# Shaping a minibinder against a Weeksellaceae pyrophosphokinase

The target is 2-amino-4-hydroxy-6-hydroxymethyldihydropteridine pyrophosphokinase from Weeksellaceae, an enzyme of folate biosynthesis. The binding site spans one face of a helix and a neighbouring loop.

Target sequence: MSKATLILGSNLGDKIININVAISHIKINIGLILKKTIIHKTIPEGFISTNNFVNLGLIVETHLSPFSLLKEVKHIEEKMGRVYDYESEDRYQDRIIDIDIVYFNNLNFKSNLLIVPHQMHVKSRKFSTKILYELQ

Starting binder, 70 residues: MVDVQKLTLKEFYNFLIKQGQEELAKQGEKKFGDSKEAFLKALDKAIQGDADEEEEKLVDYFEKFIESKQ

Co-folded model of the target and the binder:
Amino acid sequence: MSKATLILGSNLGDKIININVAISHIKINIGLILKKTIIHKTIPEGFISTNNFVNLGLIVETHLSPFSLLKEVKHIEEKMGRVYDYESEDRYQDRIIDIDIVYFNNLNFKSNLLIVPHQMHVKSRKFSTKILYELQ
Amino acid sequence: MVDVQKLTLKEFYNFLIKQGQEELAKQGEKKFGDSKEAFLKALDKAIQGDADEEEEKLVDYFEKFIESKQ
Repeated sequence: MSKATLILGSNLGDKIININVAISHIKINIGLILKKTIIHKTIPEGFISTNNFVNLGLIVETHLSPFSLLKEVKHIEEKMGRVYDYESEDRYQDRIIDIDIVYFNNLNFKSNLLIVPHQMHVKSRKFSTKILYELQ
Repeated sequence: MVDVQKLTLKEFYNFLIKQGQEELAKQGEKKFGDSKEAFLKALDKAIQGDADEEEEKLVDYFEKFIESKQ
């Protein structure tokens, strides 16, 4: 059994429903939720955006490898995003759901698709620092 | 912290031999040599479902190799 830290985000549609639907998929396809933060409402930094984010952190217990975990996270995002997110150009940042892998056990790994620990959440984003502290 | 970036493909090929996978180790060595960059591209391809059968098998054993270091 491995432990993974996930940060979920939504800035499109019914954001709280999207988070809860993603949590349901995680319970079914990834594993047991050991810890869950409160829901955080955040304003996007650095750009003019009309959509606020809702974010939530999880610690999950899983039998998945870090690579199988990434595949499953991408499947959940695609399933939820394919319903609402097509016709967007590369300039759009709005997502029904984002699921980021922040930590996987004590692993340090980097490829083009998988980076753990997640650099932006660990080093740069203020809301992530609050979430990660809350999960401690 | 298990730092996979410090592991070498030479160590991985030796792990494969210890697992009784000498032919797979020869195939991996021929295809990637010591190029971690080339191997990580194959790993990313496997994640996306785009890897060939040999690459899939190598990636499966690479997961076991990482697990053996934990």

The target's helix presents Phe67, Ser68, Leu70, Lys71 and Lys74, with Ser65 just before it, and the loop runs from Asn105 to Leu114. The binder approaches with its N-terminal tail and helices 3 and 4. All structures and binding outcomes here are computed predictions, not measurements.

Each variant is made from, and compared with, the best design so far, called the template. Substitutions are always in the binder.

## Helix 4 and the target's helical face

In which direction, if any, does Glu63Gly move binding to the target?

Prediction: Upward, by a large margin. Glu63, in helix 4, hydrogen-bonds to the target's Ser65 and rests against Phe67, whereas glycine only grazes them. Elsewhere, the binder's Glu56 gains a salt bridge to Lys71, Val59 reaches Phe67 and Ile47 reaches Lys74, while the tail loses hydrogen bonds from Asp3 and Gln5. Removing the side chain may let the helices settle closer to the target. This variant becomes the template.

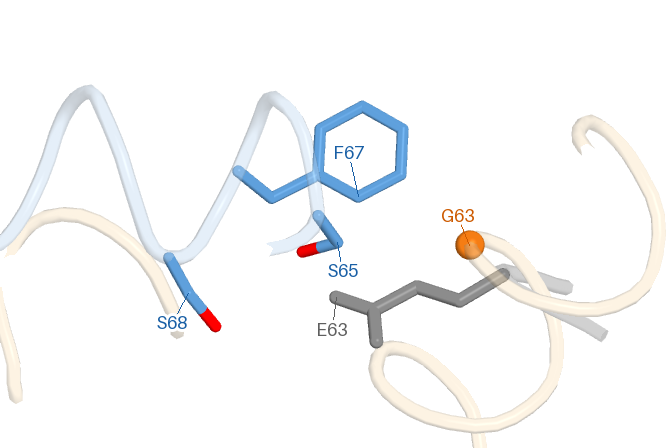
Glu63Gly near the target's Ser65, Phe67 and Ser68, with the old side chain gray, the new one orange and target residues blue. Only one of the repeated predictions is pictured each time, with dashes for its possible hydrogen bonds; the text goes by what most predictions agree on, which may be fewer bonds.

Does Val59Gln leave binding intact?

Prediction: No, it impairs binding. Glutamine keeps valine's contact with the target's Phe67 and adds a hydrogen bond to Ser68, but the binder shifts. The tail slides toward Phe109 and Lys110, Val4 loses its backbone hydrogen bond to Asn108, and Leu40 leaves Phe109. The new polar contact apparently cannot repay that disruption, and Val59 stays.

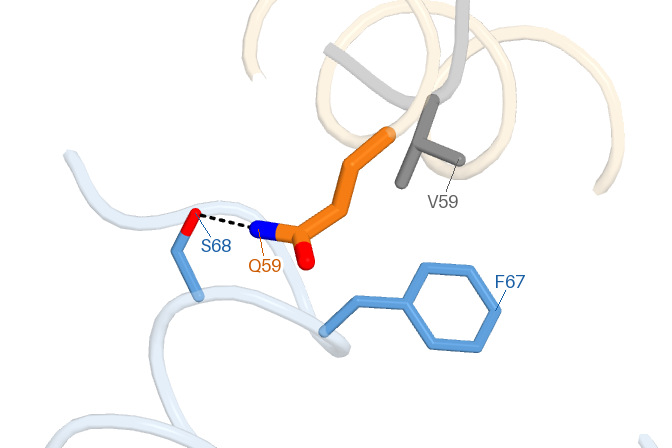
Val59Gln beside the target's Phe67 and Ser68.

Would Glu56Lys make the binder better?

Prediction: Probably not; it looks far worse. Glu56, in helix 4, forms the salt bridge to the target's Lys71. With lysine there, the binder cannot be placed reliably at all. The likely cause is that an attraction between opposite charges has become a repulsion. The template keeps Glu56.

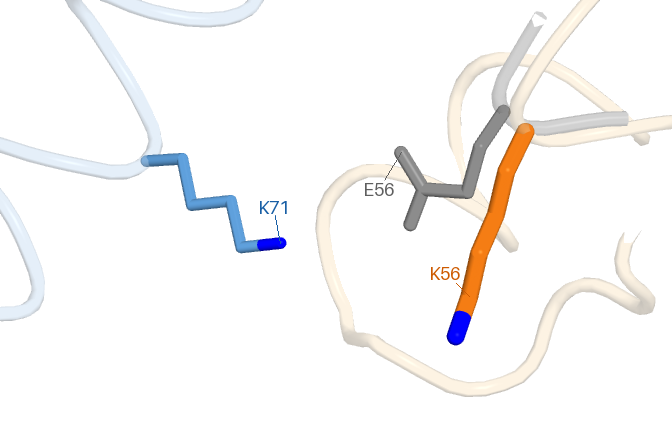
Glu56Lys with the target's Lys71.

## The binder's loops and neighbouring helices

Would the Asp3Lys/Gly49Asn variant be a stronger or a weaker candidate for binding?

Prediction: Much weaker, it seems. In the tail, Asp3 brushes the target's Asn108, and lysine finds no lasting partner. In the loop after helix 3, Gly49 only skims Lys71, while asparagine presses against it and hydrogen-bonds to the target's His75. The binder's Asp60 and Phe62 gain contacts too, but the Val4–Asn108, Leu40–Phe109 and Asp44–Ser111 links between binder and target disappear. A looser hold on the target's loop may explain the decline, though neither substitution can be singled out. Neither is kept.

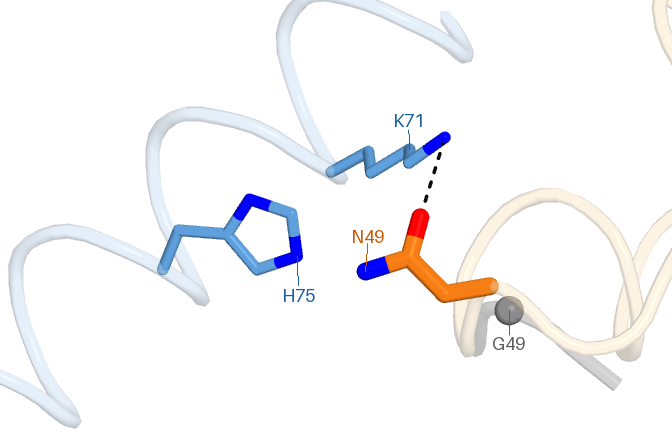
Gly49Asn beside the target's Lys71 and His75.

How does Gln48Leu/Asp50Glu change affinity for the target?

Prediction: It probably raises it. Position 48, at the end of helix 3, lies against the target's Leu113 before and after, while loop position 50 makes no consistent contact with either side chain. Leucine is a natural partner for another leucine, but the contacts are unchanged and the substitutions arrive together, so that explanation is tentative. Both enter the template.

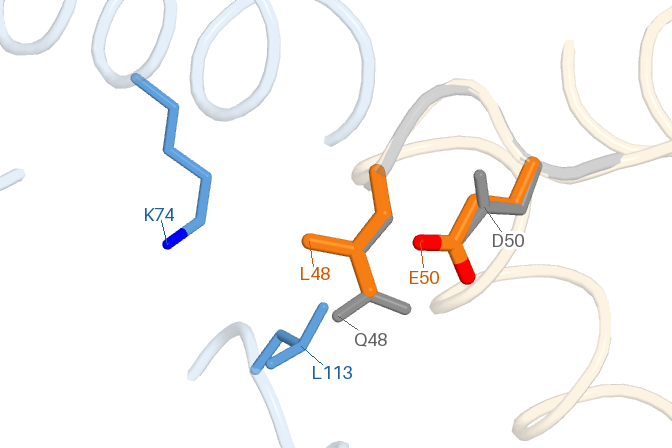
Gln48Leu/Asp50Glu with the target's Lys74 and Leu113.

Is the Gly63Met variant worse at binding than the template?

Prediction: Yes, far worse. Glycine sits at the very edge of contact with the target's Ser65 and Phe67, and methionine leaves the complex without a dependable arrangement. As with the original glutamate, a long side chain seems to get in the way here, even a nonpolar one. Gly63 remains.

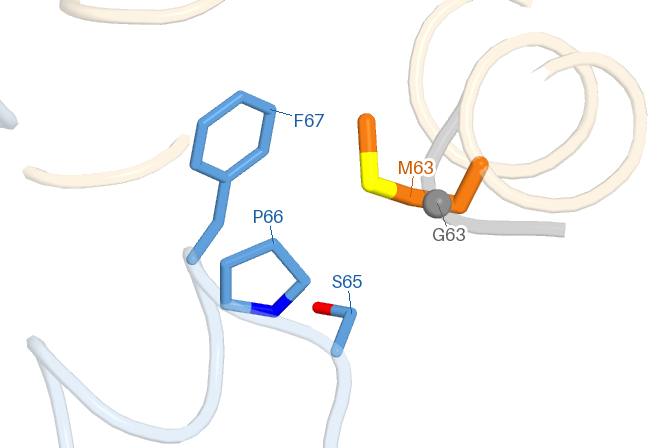
Gly63Met near the target's Ser65, Pro66 and Phe67.

Which way, if either, does Val2Ser move binding?

Prediction: There is no directional change. The backbone of Val2 hydrogen-bonds to the target's Asn106 and Asn108, whereas Ser2 holds no stable contact. The binder's Glu67 meanwhile meets the target's Phe104. Either that compensates or the tip of the tail contributes little. With no gain, the template stands.

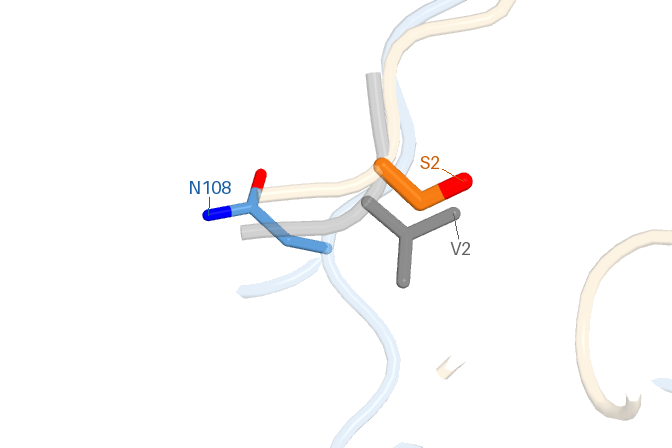
Val2Ser near the target's Asn108, with the old binder laid onto the new pose.

Does Gly49Ala/Glu56Arg preserve binding?

Prediction: No, it impairs binding severely. Ala49 loses glycine's faint contact with the target's Lys71, and Arg56 gives up the salt bridge without finding another partner. This fits the earlier charge reversal at position 56, although alanine may share the blame. The pair is dropped.

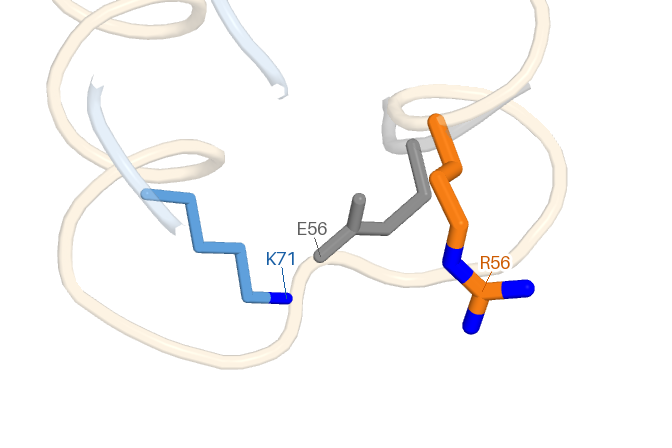
Glu56Arg with the target's Lys71.

Would Gly49Ala/Glu56Ile improve the binder?

Prediction: Probably not; it looks much worse. Here Ala49 still skims the target's Lys71, as glycine does, but Ile56 makes no lasting contact. Isoleucine is uncharged, so repulsion cannot explain this result. The lost salt bridge is common to all three replacements of Glu56, though alanine's own effect remains unknown. The template is unchanged.

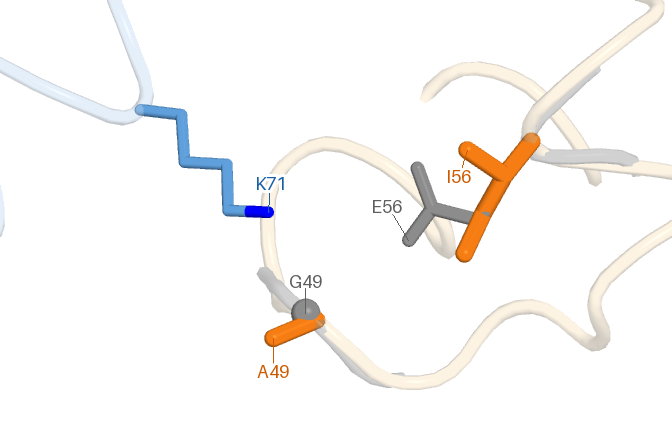
Gly49Ala/Glu56Ile with the target's Lys71.

Is Gln5Glu/Phe62Met a stronger or a weaker candidate?

Prediction: Far weaker, it seems. In the current template, Gln5 again hydrogen-bonds to the backbone of the target's Lys110. Glutamate, lacking the amide's hydrogen-bond donor, loses that contact. In helix 4, Phe62 lies against the target's Phe67, which methionine hardly reaches. Either the polar link or the aromatic packing could matter, and both original residues stay.

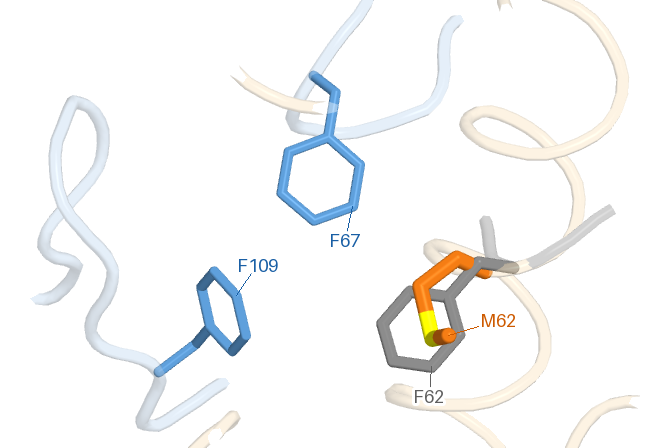
Phe62Met beside the target's Phe67 and Phe109.

## Helix 3, the tail and the target's loop

What does Leu40Ile/Leu43Ile do to affinity?

Prediction: It probably raises it. Both positions are in helix 3. Ile40 keeps leucine's contact with the target's Phe109 and adds Ser111, while Ile43 touches Phe67 and Phe109 just as leucine does. Isoleucine has the same size but branches nearer the backbone, which may fit this surface better. The gain belongs to the pair, and both join the template.

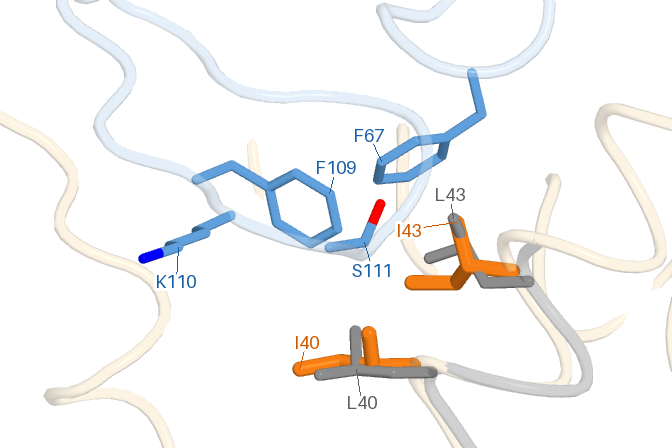
Leu40Ile/Leu43Ile with the target's Phe67, Phe109, Lys110 and Ser111.

Does the Asp3Tyr/Ala46Gln variant bind worse than the template?

Prediction: No, they are comparable. Tyrosine rests on the target's Asn108 as Asp3 now does, and position 46, in helix 3, stays at the fringe of Lys71. The binder's Met1 picks up Asn106 and Leu107, and Val4 also reaches Leu107, without evident benefit. These peripheral positions seem to accommodate the larger side chains, but the variant is not adopted.

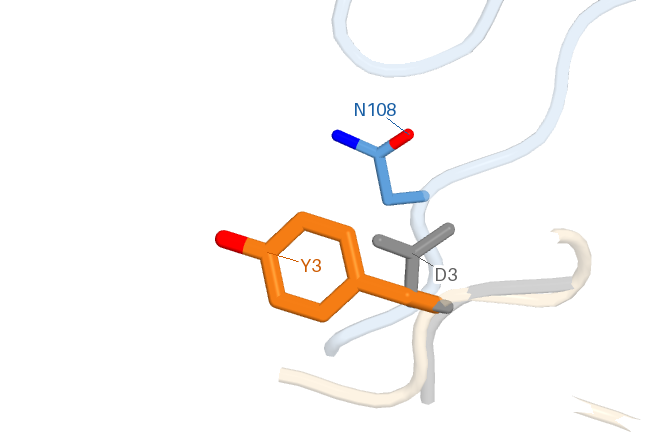
Asp3Tyr beside the target's Asn108.

In which direction, if any, does Ile43Leu/Asp44Leu take binding?

Prediction: Steeply downward. Asp44, in helix 3, hydrogen-bonds to the target's Ser111 and to the backbone of Asn112, but leucine retains only its contact with Leu113. Leu43 keeps Phe67 and trades Phe109 for Leu113. The binder shifts, and its tail slips from Asn106, Leu107 and Asn108 toward Phe109 and Lys110. Since earlier templates work with Leu43, the loss of aspartate's hydrogen bonds is the likelier cause, though it is not tested alone. Both substitutions are set aside.

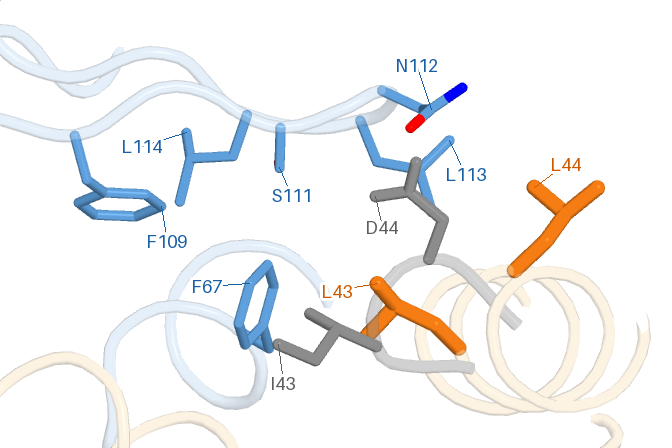
Ile43Leu/Asp44Leu with the target's Phe67, Phe109, Ser111, Asn112, Leu113 and Leu114.

## Around the target's Phe67 and Asn108

Does Gly63Leu leave binding intact?

Prediction: No, it impairs binding. Leucine sits against the target's Ser65, Pro66 and Phe67, far more contact than glycine offers. However, the binder's Phe62 and Ile66 lose Phe67, and Ile47 loses Lys74. The side chain seems to act as a wedge, consistent with glutamate and methionine also faring worse than glycine. Gly63 is retained.

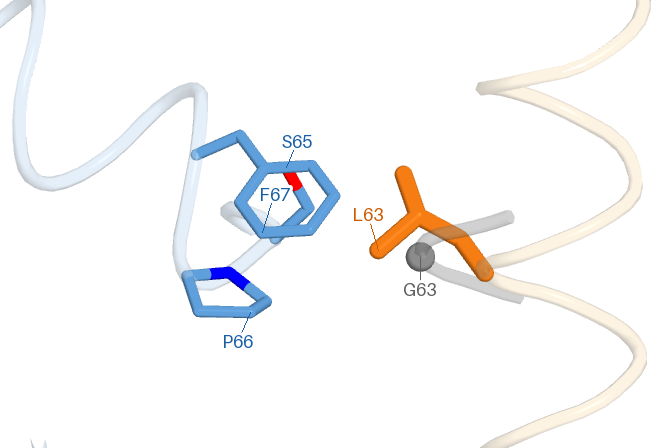
Gly63Leu against the target's Ser65, Pro66 and Phe67.

Would Met1Thr make the binder better?

Prediction: Probably not; it looks unchanged. The binder's Met1 leans on the target's Asn108, while the shorter threonine only brushes Asn106 and Asn108. As with Val2Ser, the tip of the tail appears able to give up contact at little cost. The template keeps methionine.

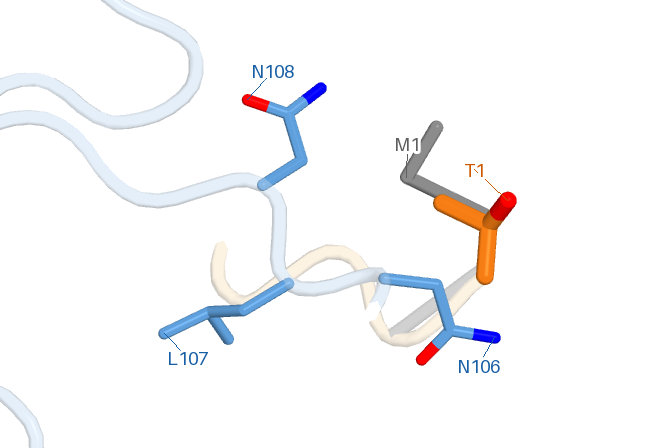
Met1Thr near the target's Asn106, Leu107 and Asn108.

Would Val59Glu be a stronger or a weaker candidate for binding?

Prediction: Much weaker, it seems. Glutamate maintains contact with the target's Phe67 and gains a salt bridge to Lys71, while the binder's Ile43 loses Phe109. Both glutamine and glutamate thus add a polar interaction here and fare worse. A compact nonpolar side chain probably suits the aromatic ring better, and a charge may be especially costly to shield from water. Val59 stays.

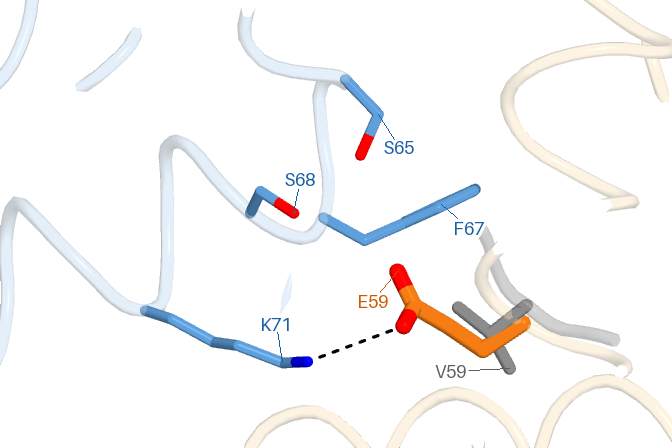
Val59Glu with the target's Ser65, Phe67, Ser68 and Lys71.

How does Ile40Glu/Ile43Val change affinity?

Prediction: It probably lowers it sharply. Glu40 abandons the target's Phe109 and Ser111 and merely grazes Lys110. The shorter Val43 holds Phe67 but no longer reaches Phe109. The binder's Asp3 also leaves Asn108, while its Glu67 gains a hydrogen bond to the target's Ser2. Uncovering Phe109 at both positions is a plausible cause, though their shares cannot be separated. Neither substitution is kept.

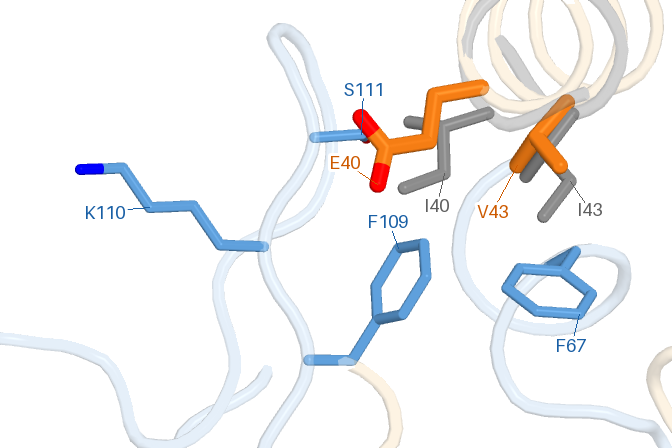
Ile40Glu/Ile43Val with the target's Phe67, Phe109, Lys110 and Ser111.

## What the target wants from a binder

The best design is Leu40Ile/Leu43Ile/Gln48Leu/Asp50Glu/Glu63Gly. It is predicted to bind far better than the starting design, with a confidently modelled interface.

Final sequence: MVDVQKLTLKEFYNFLIKQGQEELAKQGEKKFGDSKEAFIKAIDKAILGEADEEEEKLVDYFGKFIESKQ

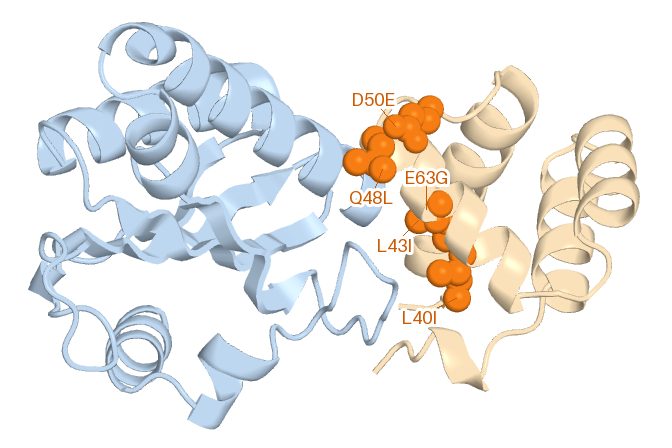
The final complex, with the target pale blue, the binder pale orange and side chains that differ from the start as orange spheres.

The predictions favor nonpolar cover for the target's Phe67, Phe109 and Leu113. The binder's Ile43, Ile47, Val59, Phe62 and Ile66 surround Phe67, its Val4, Ile40 and Ile43 meet Phe109, and its Ile47 and Leu48 lie against Leu113. At binder position 63 they favor glycine, which seems to leave room for that packing.

They also favor two acidic binder residues. Asp44 hydrogen-bonds to the target's Ser111 and Asn112. Every variant replacing Glu56 is predicted to bind far worse, although its salt bridge to Lys71, seen in earlier templates, is not among the final model's contacts. The tail pairs with the target's Asn106 and Asn108 through its backbone, and appears tolerant of the Met1Thr, Val2Ser and Asp3Tyr changes.

The predictions argue against bulk at binder position 63, long polar side chains at 59, loss of the negative charge at 56, and changes that uncover the target's Phe109. They favor preserving the fit across both the target's helix and its loop over adding a hydrogen bond or salt bridge that disturbs it.